Editing a minibinder against heat shock protein 15

The target is heat shock protein 15 from Bacteroidota.

Target sequence: MRLDKFLWSVRLFKTRSIATDECKKSRVKVNGLIAKPSKEINNSDIIEIKYHLYTKTIRIIAIPTQRISAKLVNDFILDITPVEEYAKLDMIRENTSTYKPKWKGRPTKKDRRNIDEFFTNLPKN

Starting minibinder sequence: SEEEDEKELRRAKEMFNLLMYMIEVEAEEEEESEIVIEDEYNEYIINFFEYSERLRERLRRLRSQ

This is the structural model for those sequences.
Amino acid sequence: MRLDKFLWSVRLFKTRSIATDECKKSRVKVNGLIAKPSKEINNSDIIEIKYHLYTKTIRIIAIPTQRISAKLVNDFILDITPVEEYAKLDMIRENTSTYKPKWKGRPTKKDRRNIDEFFTNLPKN
Amino acid sequence: SEEEDEKELRRAKEMFNLLMYMIEVEAEEEEESEIVIEDEYNEYIINFFEYSERLRERLRRLRSQ
Repeated sequence: MRLDKFLWSVRLFKTRSIATDECKKSRVKVNGLIAKPSKEINNSDIIEIKYHLYTKTIRIIAIPTQRISAKLVNDFILDITPVEEYAKLDMIRENTSTYKPKWKGRPTKKDRRNIDEFFTNLPKN
Repeated sequence: SEEEDEKELRRAKEMFNLLMYMIEVEAEEEEESEIVIEDEYNEYIINFFEYSERLRERLRRLRSQ
């Protein structure tokens, strides 16, 4: 299976296009080497993914045939990320202002579309 | 203009807080950790921090003149 398809299938990226782009940006390593989106992955491979300010490290347990549900993700990957990386996430959350929405219900489909539209269309310059 | 960049930075922060709220709700609905749900949206999070940093940098330049 291609690296980009695998990353999307195990829910490490929302879409295949995002997974492909992150590989092209040299943000993904396989067994310590920056990998192209087309890299063939194998069981027991170690994947490092550079997110914002932290790097996730996983080991492949199994290769799915299709995108899996969130409940099943841990059947296919083992998270071996160092604890200090997760501490960086806590620091990021502390530096972001908290906002309690005025809404008393769960986000609507319109809210989710507005989020997708906003973050997909951000200027890249 | 400086006022437009300030308004856009506020708007970006508001949208980011809404994203984080949505992630909390999805994690609760799926009975899964926020980190697992958050990983799906990491591209949005990266784009936010890059965009907000560009806006902050522009504002710093304008205010130092």

All structures here are computed, and the effect of each edit is inferred from a prediction of the interface rather than measured.

What does Ile35Glu, in the binder's second helix, do to the starting design? That design cannot be placed reliably on the target, so Ile35 has no known partners. The edit is predicted to be tolerated, with no clear gain, and the starting design remains the parent sequence, the best so far and the base for further edits. Trading a hydrophobic side chain for an acid leaves the placement uncertain.

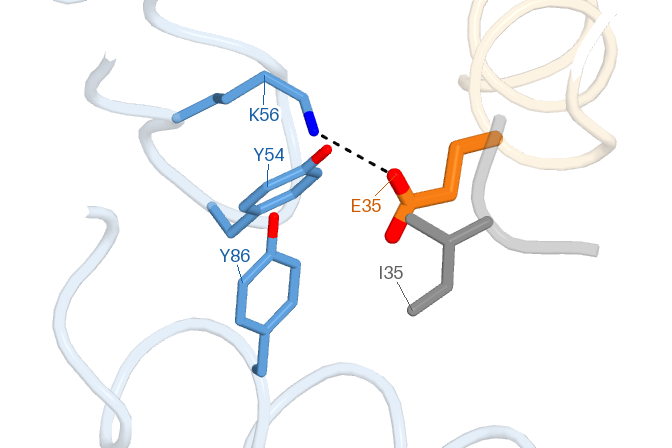
Ile35Glu is shown with the old side chain in gray, the new one in orange and target residues Tyr54, Lys56 and Tyr86 in blue. In every panel, a dashed line is a polar contact in that particular model; the discussion ignores those that don't recur across predictions.

How does a candidate fare with Met15Leu and Phe16Tyr in the first helix and Asn42Trp in the second? None of the old residues has dependable contacts. Predicted affinity decreases, and the edits are dropped. The added aromatic bulk brings no settled pose, and no single edit can be blamed.

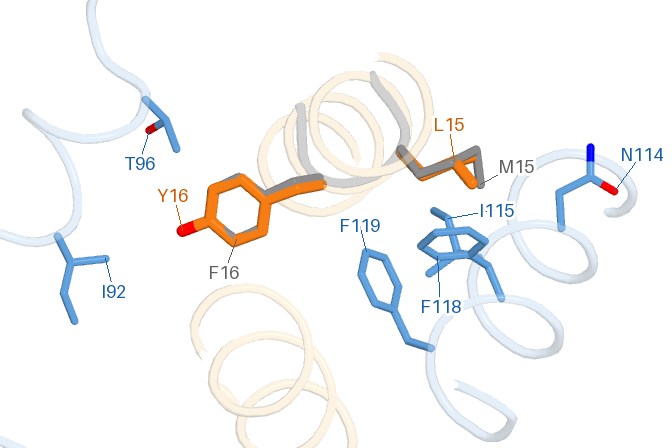
Met15Leu and Phe16Tyr appear with target residues including Thr96, Ile115, Phe118 and Phe119.

What follows from Glu43Ile and Phe48Leu, at second-helix positions whose partners are unknown? The pair is computed to be unfavorable and is set aside. It removes a charge and an aromatic ring, but without a reliable pose, contacts cannot explain the result.

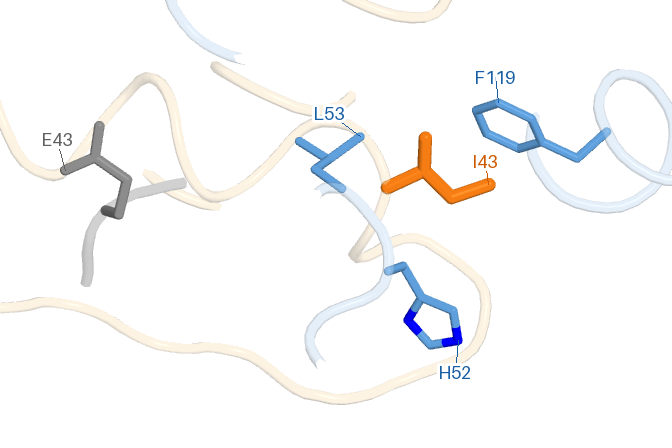
Glu43Ile is drawn with target His52, Leu53 and Phe119.

What if Met15Phe and Asn17Gly in the first helix accompany Tyr51Leu in the second? The old contacts are again undefined. The result is a predicted loss, so the parent sequence stands. The pose remains unresolved; glycine may loosen the helix, though its effect is not isolated.

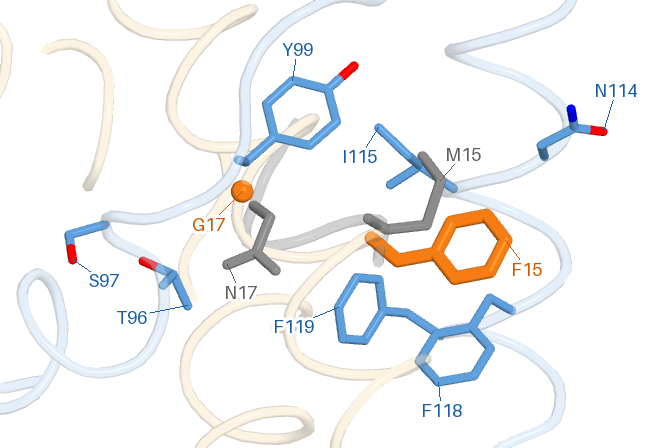
Met15Phe and Asn17Gly appear with target residues including Thr96, Tyr99, Ile115 and Phe118.

How do Leu19Asn in the first helix and Asn42Arg in the second affect the design? Neither old residue has an assignable partner. Together they are predicted to be damaging and are discarded. No trustworthy contacts emerge, although asparagine's weaker preference for helices, compared with leucine, could contribute.

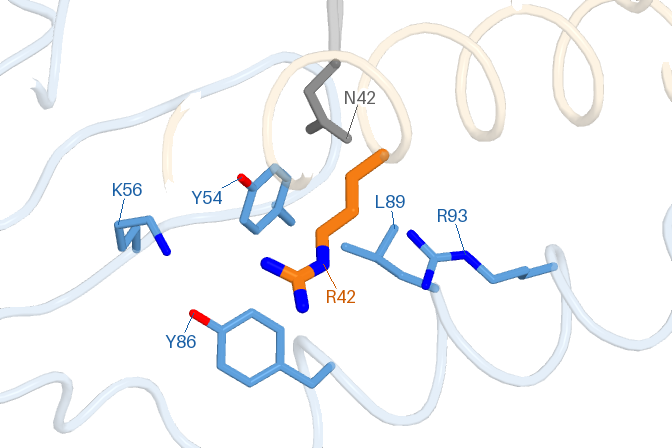
Asn42Arg is shown with target residues including Tyr54, Leu89 and Arg93.

What does Ile46Pro do on its own? Ile46 lies within the second helix, with no established target contact. Predicted affinity decreases, and isoleucine stays. The candidate has no settled placement, but proline lacks the backbone NH needed for helical hydrogen bonding and may disturb the fold.

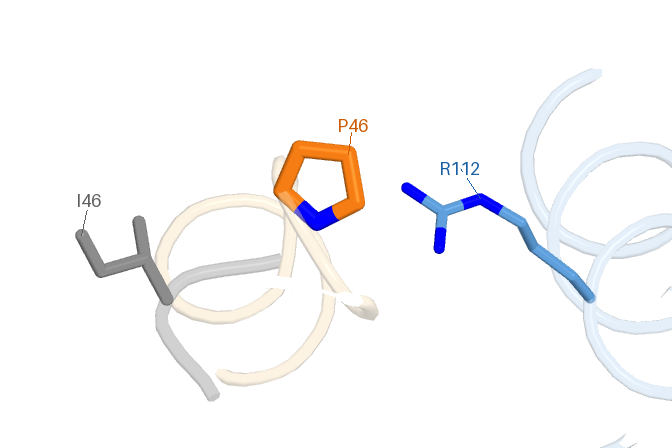
Ile46Pro is drawn with target Arg112.

What comes of Met20Tyr in the first helix with Tyr51Trp in the second? What the old side chains touch is uncertain. The candidate is computed to be unfavorable and is not kept. Both edits add bulk without yielding a dependable pose, leaving the cause open.

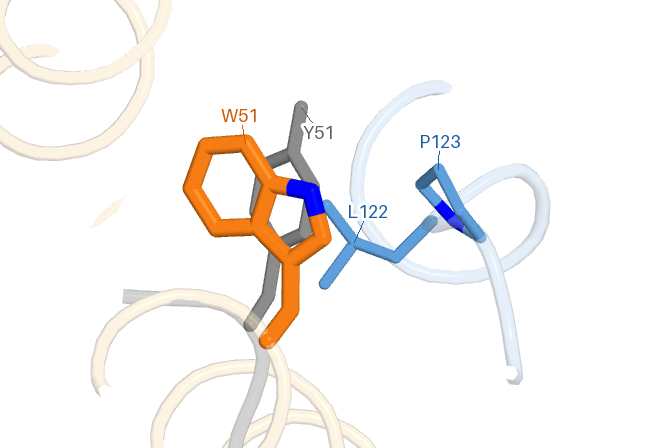
Tyr51Trp appears with target Leu122 and Pro123.

How does the binder respond to Glu43Pro? Glu43, in the second helix, has no known partner. A predicted loss leaves the parent sequence unchanged. The new contacts are equally uncertain, and strain from a proline inside the helix is again plausible, though the lost glutamate might also matter.

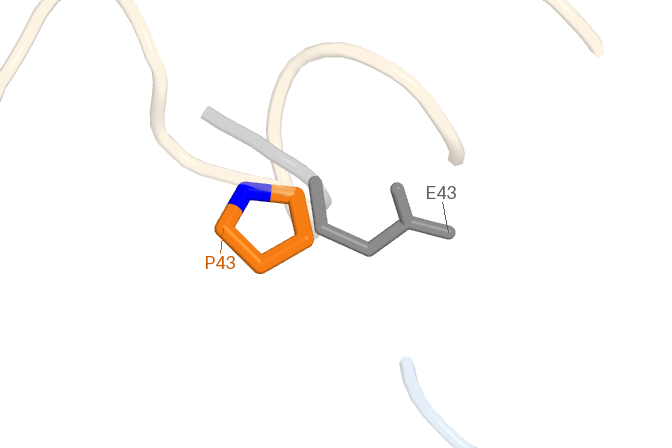
Glu43Pro is shown with no target residue near enough to draw.

What is the effect of Leu19Tyr and Glu30Met in the first helix plus Arg54Tyr in the second? No contacts can be assigned to the old residues. The set is predicted to be damaging and is dropped. It swaps charges for more hydrophobic surface, but the unresolved complex offers no explanation.

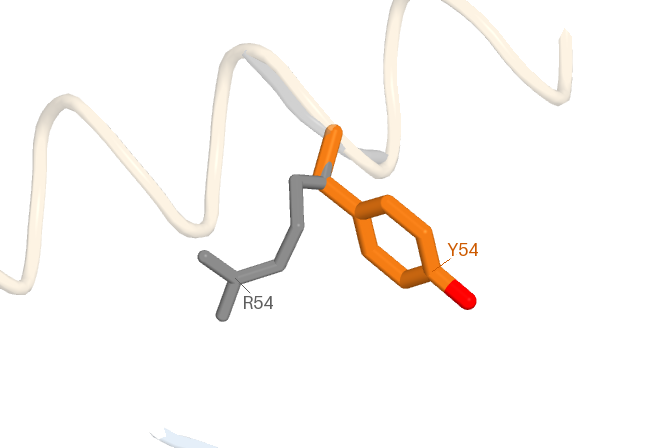
Arg54Tyr appears without any target residue in drawing range.

What about Glu29Gln and Phe49Ser, in the first and second helices respectively? Their old partners are likewise undefined. Predicted affinity decreases, so neither is retained. Placement stays uncertain; losing the phenyl ring could weaken packing, but that cannot be separated from losing the charge.

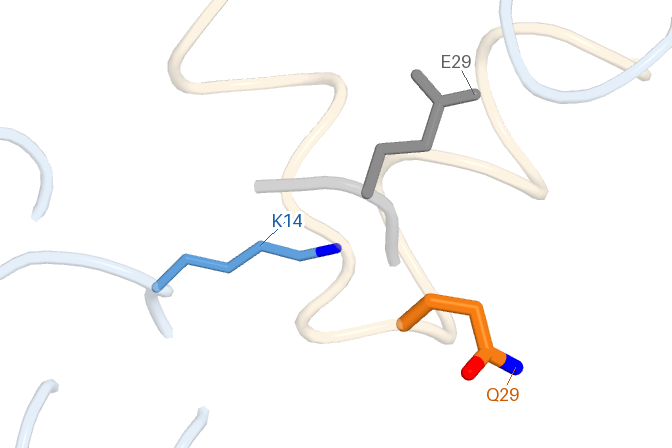
Glu29Gln is drawn with target Lys14.

What happens with Glu34Leu and Asp39Glu, both in the second helix? Neither old acid has dependable contacts. The result is a large predicted gain, and this candidate becomes the parent sequence. The binder now takes a defined pose, with its Glu39 lying against target Tyr51 and His52 and hydrogen bonding to both the backbone and side chain of His52. Binder Leu34 makes no consistent target contact. Glutamate's extra methylene may supply reach that aspartate lacks, but leucine could also help by stabilizing the helix, so the credit belongs to the pair.

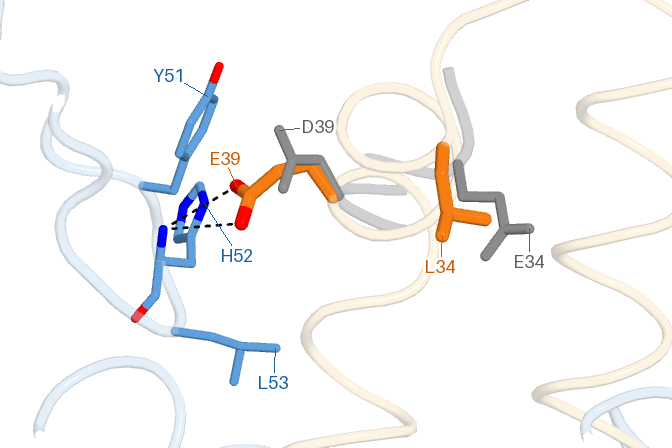
Asp39Glu and Glu34Leu are shown with target Tyr51, His52 and Leu53.

How do Ile35Pro, Val36Leu and Glu38Met change matters at the start of the second helix? In the parent sequence, Ile35 touches target Tyr51 and Tyr54, Val36 touches target Phe13 and Lys14, and Glu38 forms a salt bridge with target Arg93. Predicted affinity increases, and all three are carried forward.

Pro35 now meets target Tyr54 and Leu89, Leu36 meets target Lys14, and Met38 nestles against target Leu53, Ile92 and Arg93. Binder Leu34 and Phe49 gain contacts with target Arg93 and Asn95, respectively. Meanwhile, binder Glu26 loses its salt bridge to target Arg112, and binder Ser33 its hydrogen bond to the backbone of target Arg11. Added hydrophobic packing may outweigh those losses, and proline is generally easier to accommodate in a helix's first turn than deeper inside, though no edit is tested alone.

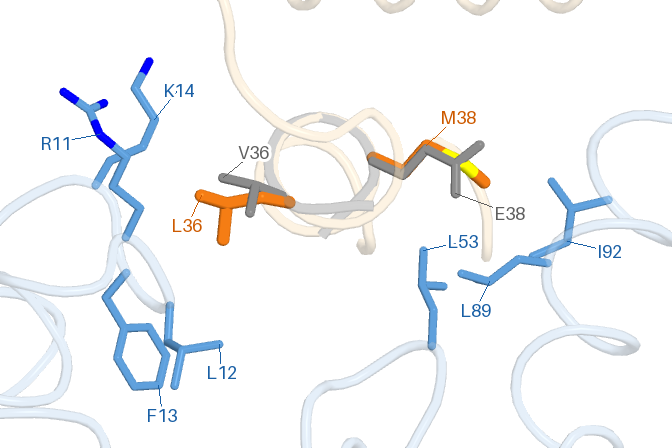
Val36Leu and Glu38Met appear with target residues including Phe13, Lys14, Leu53 and Ile92.

What does Met22Phe do in the first helix, where methionine rests against target Pro107, Arg112 and Ile115? It is computed to be unfavorable, and methionine stays. Phenylalanine keeps the same partners. Elsewhere, binder Glu39 gains contact with target Leu53, binder Arg54 hydrogen bonds to the backbone of target Asn125, and binder Leu18 loses target Asp111. These shifts do not clearly explain the result, but a rigid ring may fit here less well than a flexible chain.

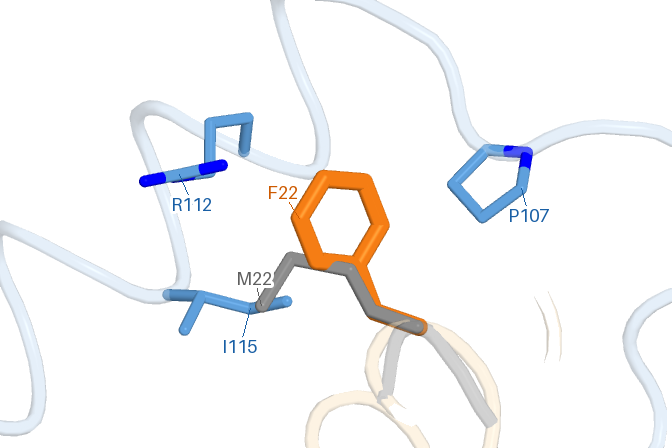
Met22Phe is drawn with target Pro107, Arg112 and Ile115.

How does Ala12Leu fare in the first helix, where alanine touches target Phe118? The edit is predicted to be advantageous and joins the parent sequence. Leu12 keeps that contact and also reaches target Leu122. Binder Glu39 gains target Leu53, while binder Met15, Leu18 and Tyr44 lose contact with target Asn114, Asp111 and Ile115, respectively. The longer side chain probably covers hydrophobic surface that alanine leaves exposed.

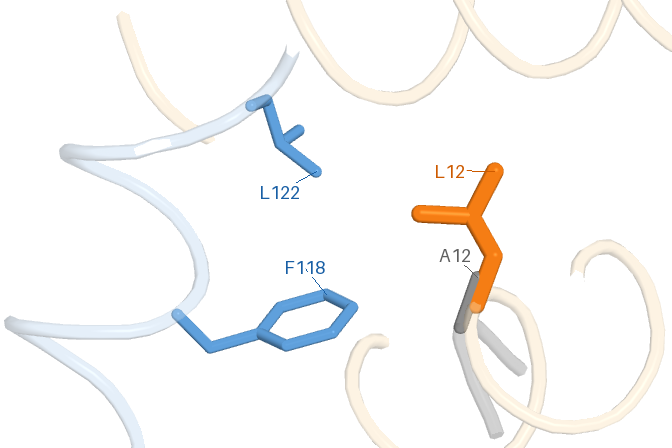
Ala12Leu is shown with target Phe118 and Leu122.

What results from Leu19Gln with Leu36Thr? Leu19, in the first helix, sits against target Ile115 and Phe119, while Leu36, in the second, now touches target Phe13. Predicted affinity decreases sharply, and both leucines stay. The candidate can no longer be placed reliably. Putting polar groups against hydrophobic partners is a likely cause, though either edit could dominate.

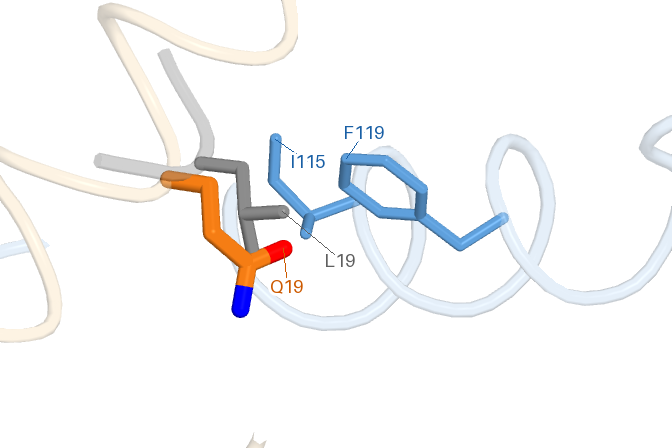
Leu19Gln appears with target Ile115 and Phe119.

What do Ile37Tyr and Phe49Tyr do in the second helix? Ile37 only grazes target Lys14, and Phe49 contacts target Ile92. The pair brings a predicted loss and is dropped. Tyr37 finds no lasting partner, Tyr49 still meets target Ile92, and binder Glu30 and Glu32 lose their salt bridges to target Lys14 and Arg67, respectively. The added bulk may shift the region joining the helices, but neither tyrosine can be singled out.

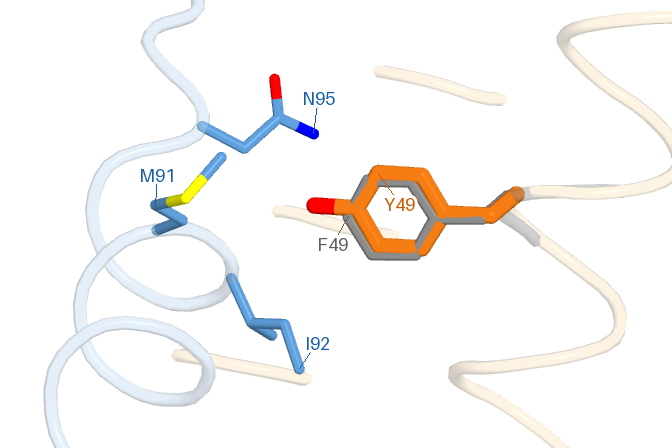
Phe49Tyr is drawn with target Met91, Ile92 and Asn95.

What changes with Glu29Asp, where the first-helix glutamate forms a salt bridge with target Arg106? Predicted affinity is essentially unchanged, and the parent sequence is retained. Asp29 preserves the bridge, although binder Asn17 and Glu39 lose contact with target Tyr99 and Leu53, respectively. Arginine's long, flexible side chain can probably accommodate either acid.

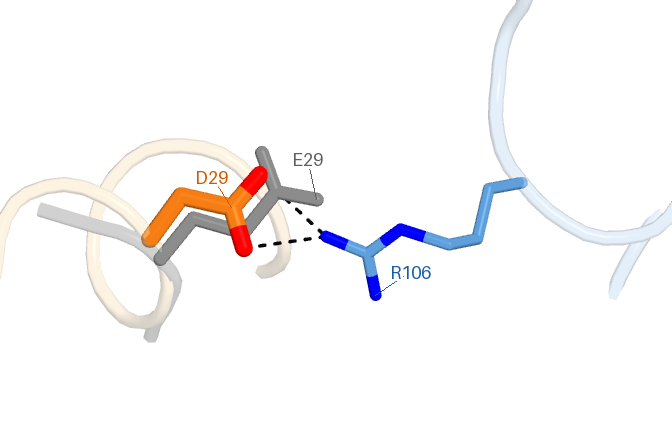
Glu29Asp is shown with target Arg106.

The best design overall carries Ala12Leu, Glu34Leu, Ile35Pro, Val36Leu, Glu38Met and Asp39Glu, with a confidently modelled interface and a large predicted gain over the start.

Final sequence: SEEEDEKELRRLKEMFNLLMYMIEVEAEEEEESLPLIMEEYNEYIINFFEYSERLRERLRRLRSQ

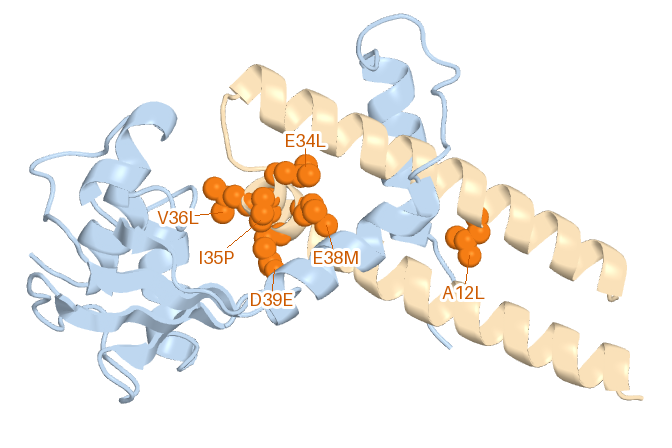
The whole final complex shows the target in pale blue, the binder in pale orange and the side chains that differ from the start as orange spheres.

The predictions favor a binder that covers two hydrophobic regions of the target. Binder Leu12, Met15, Leu19 and Met22 line the surface formed by target Pro107, Ile115, Phe118, Phe119 and Leu122, and single edits support leucine over alanine at 12 and methionine over phenylalanine at 22. Binder Pro35, Met38, Ile45 and Phe49 supply nonpolar packing around target Leu53, Tyr54, Leu89 and Ile92, while binder Leu36 meets target Phe13.

Around these regions, the favored design uses acids. Binder Glu39, introduced together with Leu34, hydrogen bonds to target His52 and the backbone of target Leu53. Binder glutamates 24, 26, 30, 32 and 40 pair with target arginines and Lys14, with the bridge from 26 restored in the final model, and either acid serves at 29. The predictions argue against proline within the second helix at 43 or 46, though these were tried only before a pose emerged. They also disfavor paired tyrosines at 37 and 49 and, most strongly, polar replacements for the leucines at 19 and 36 together.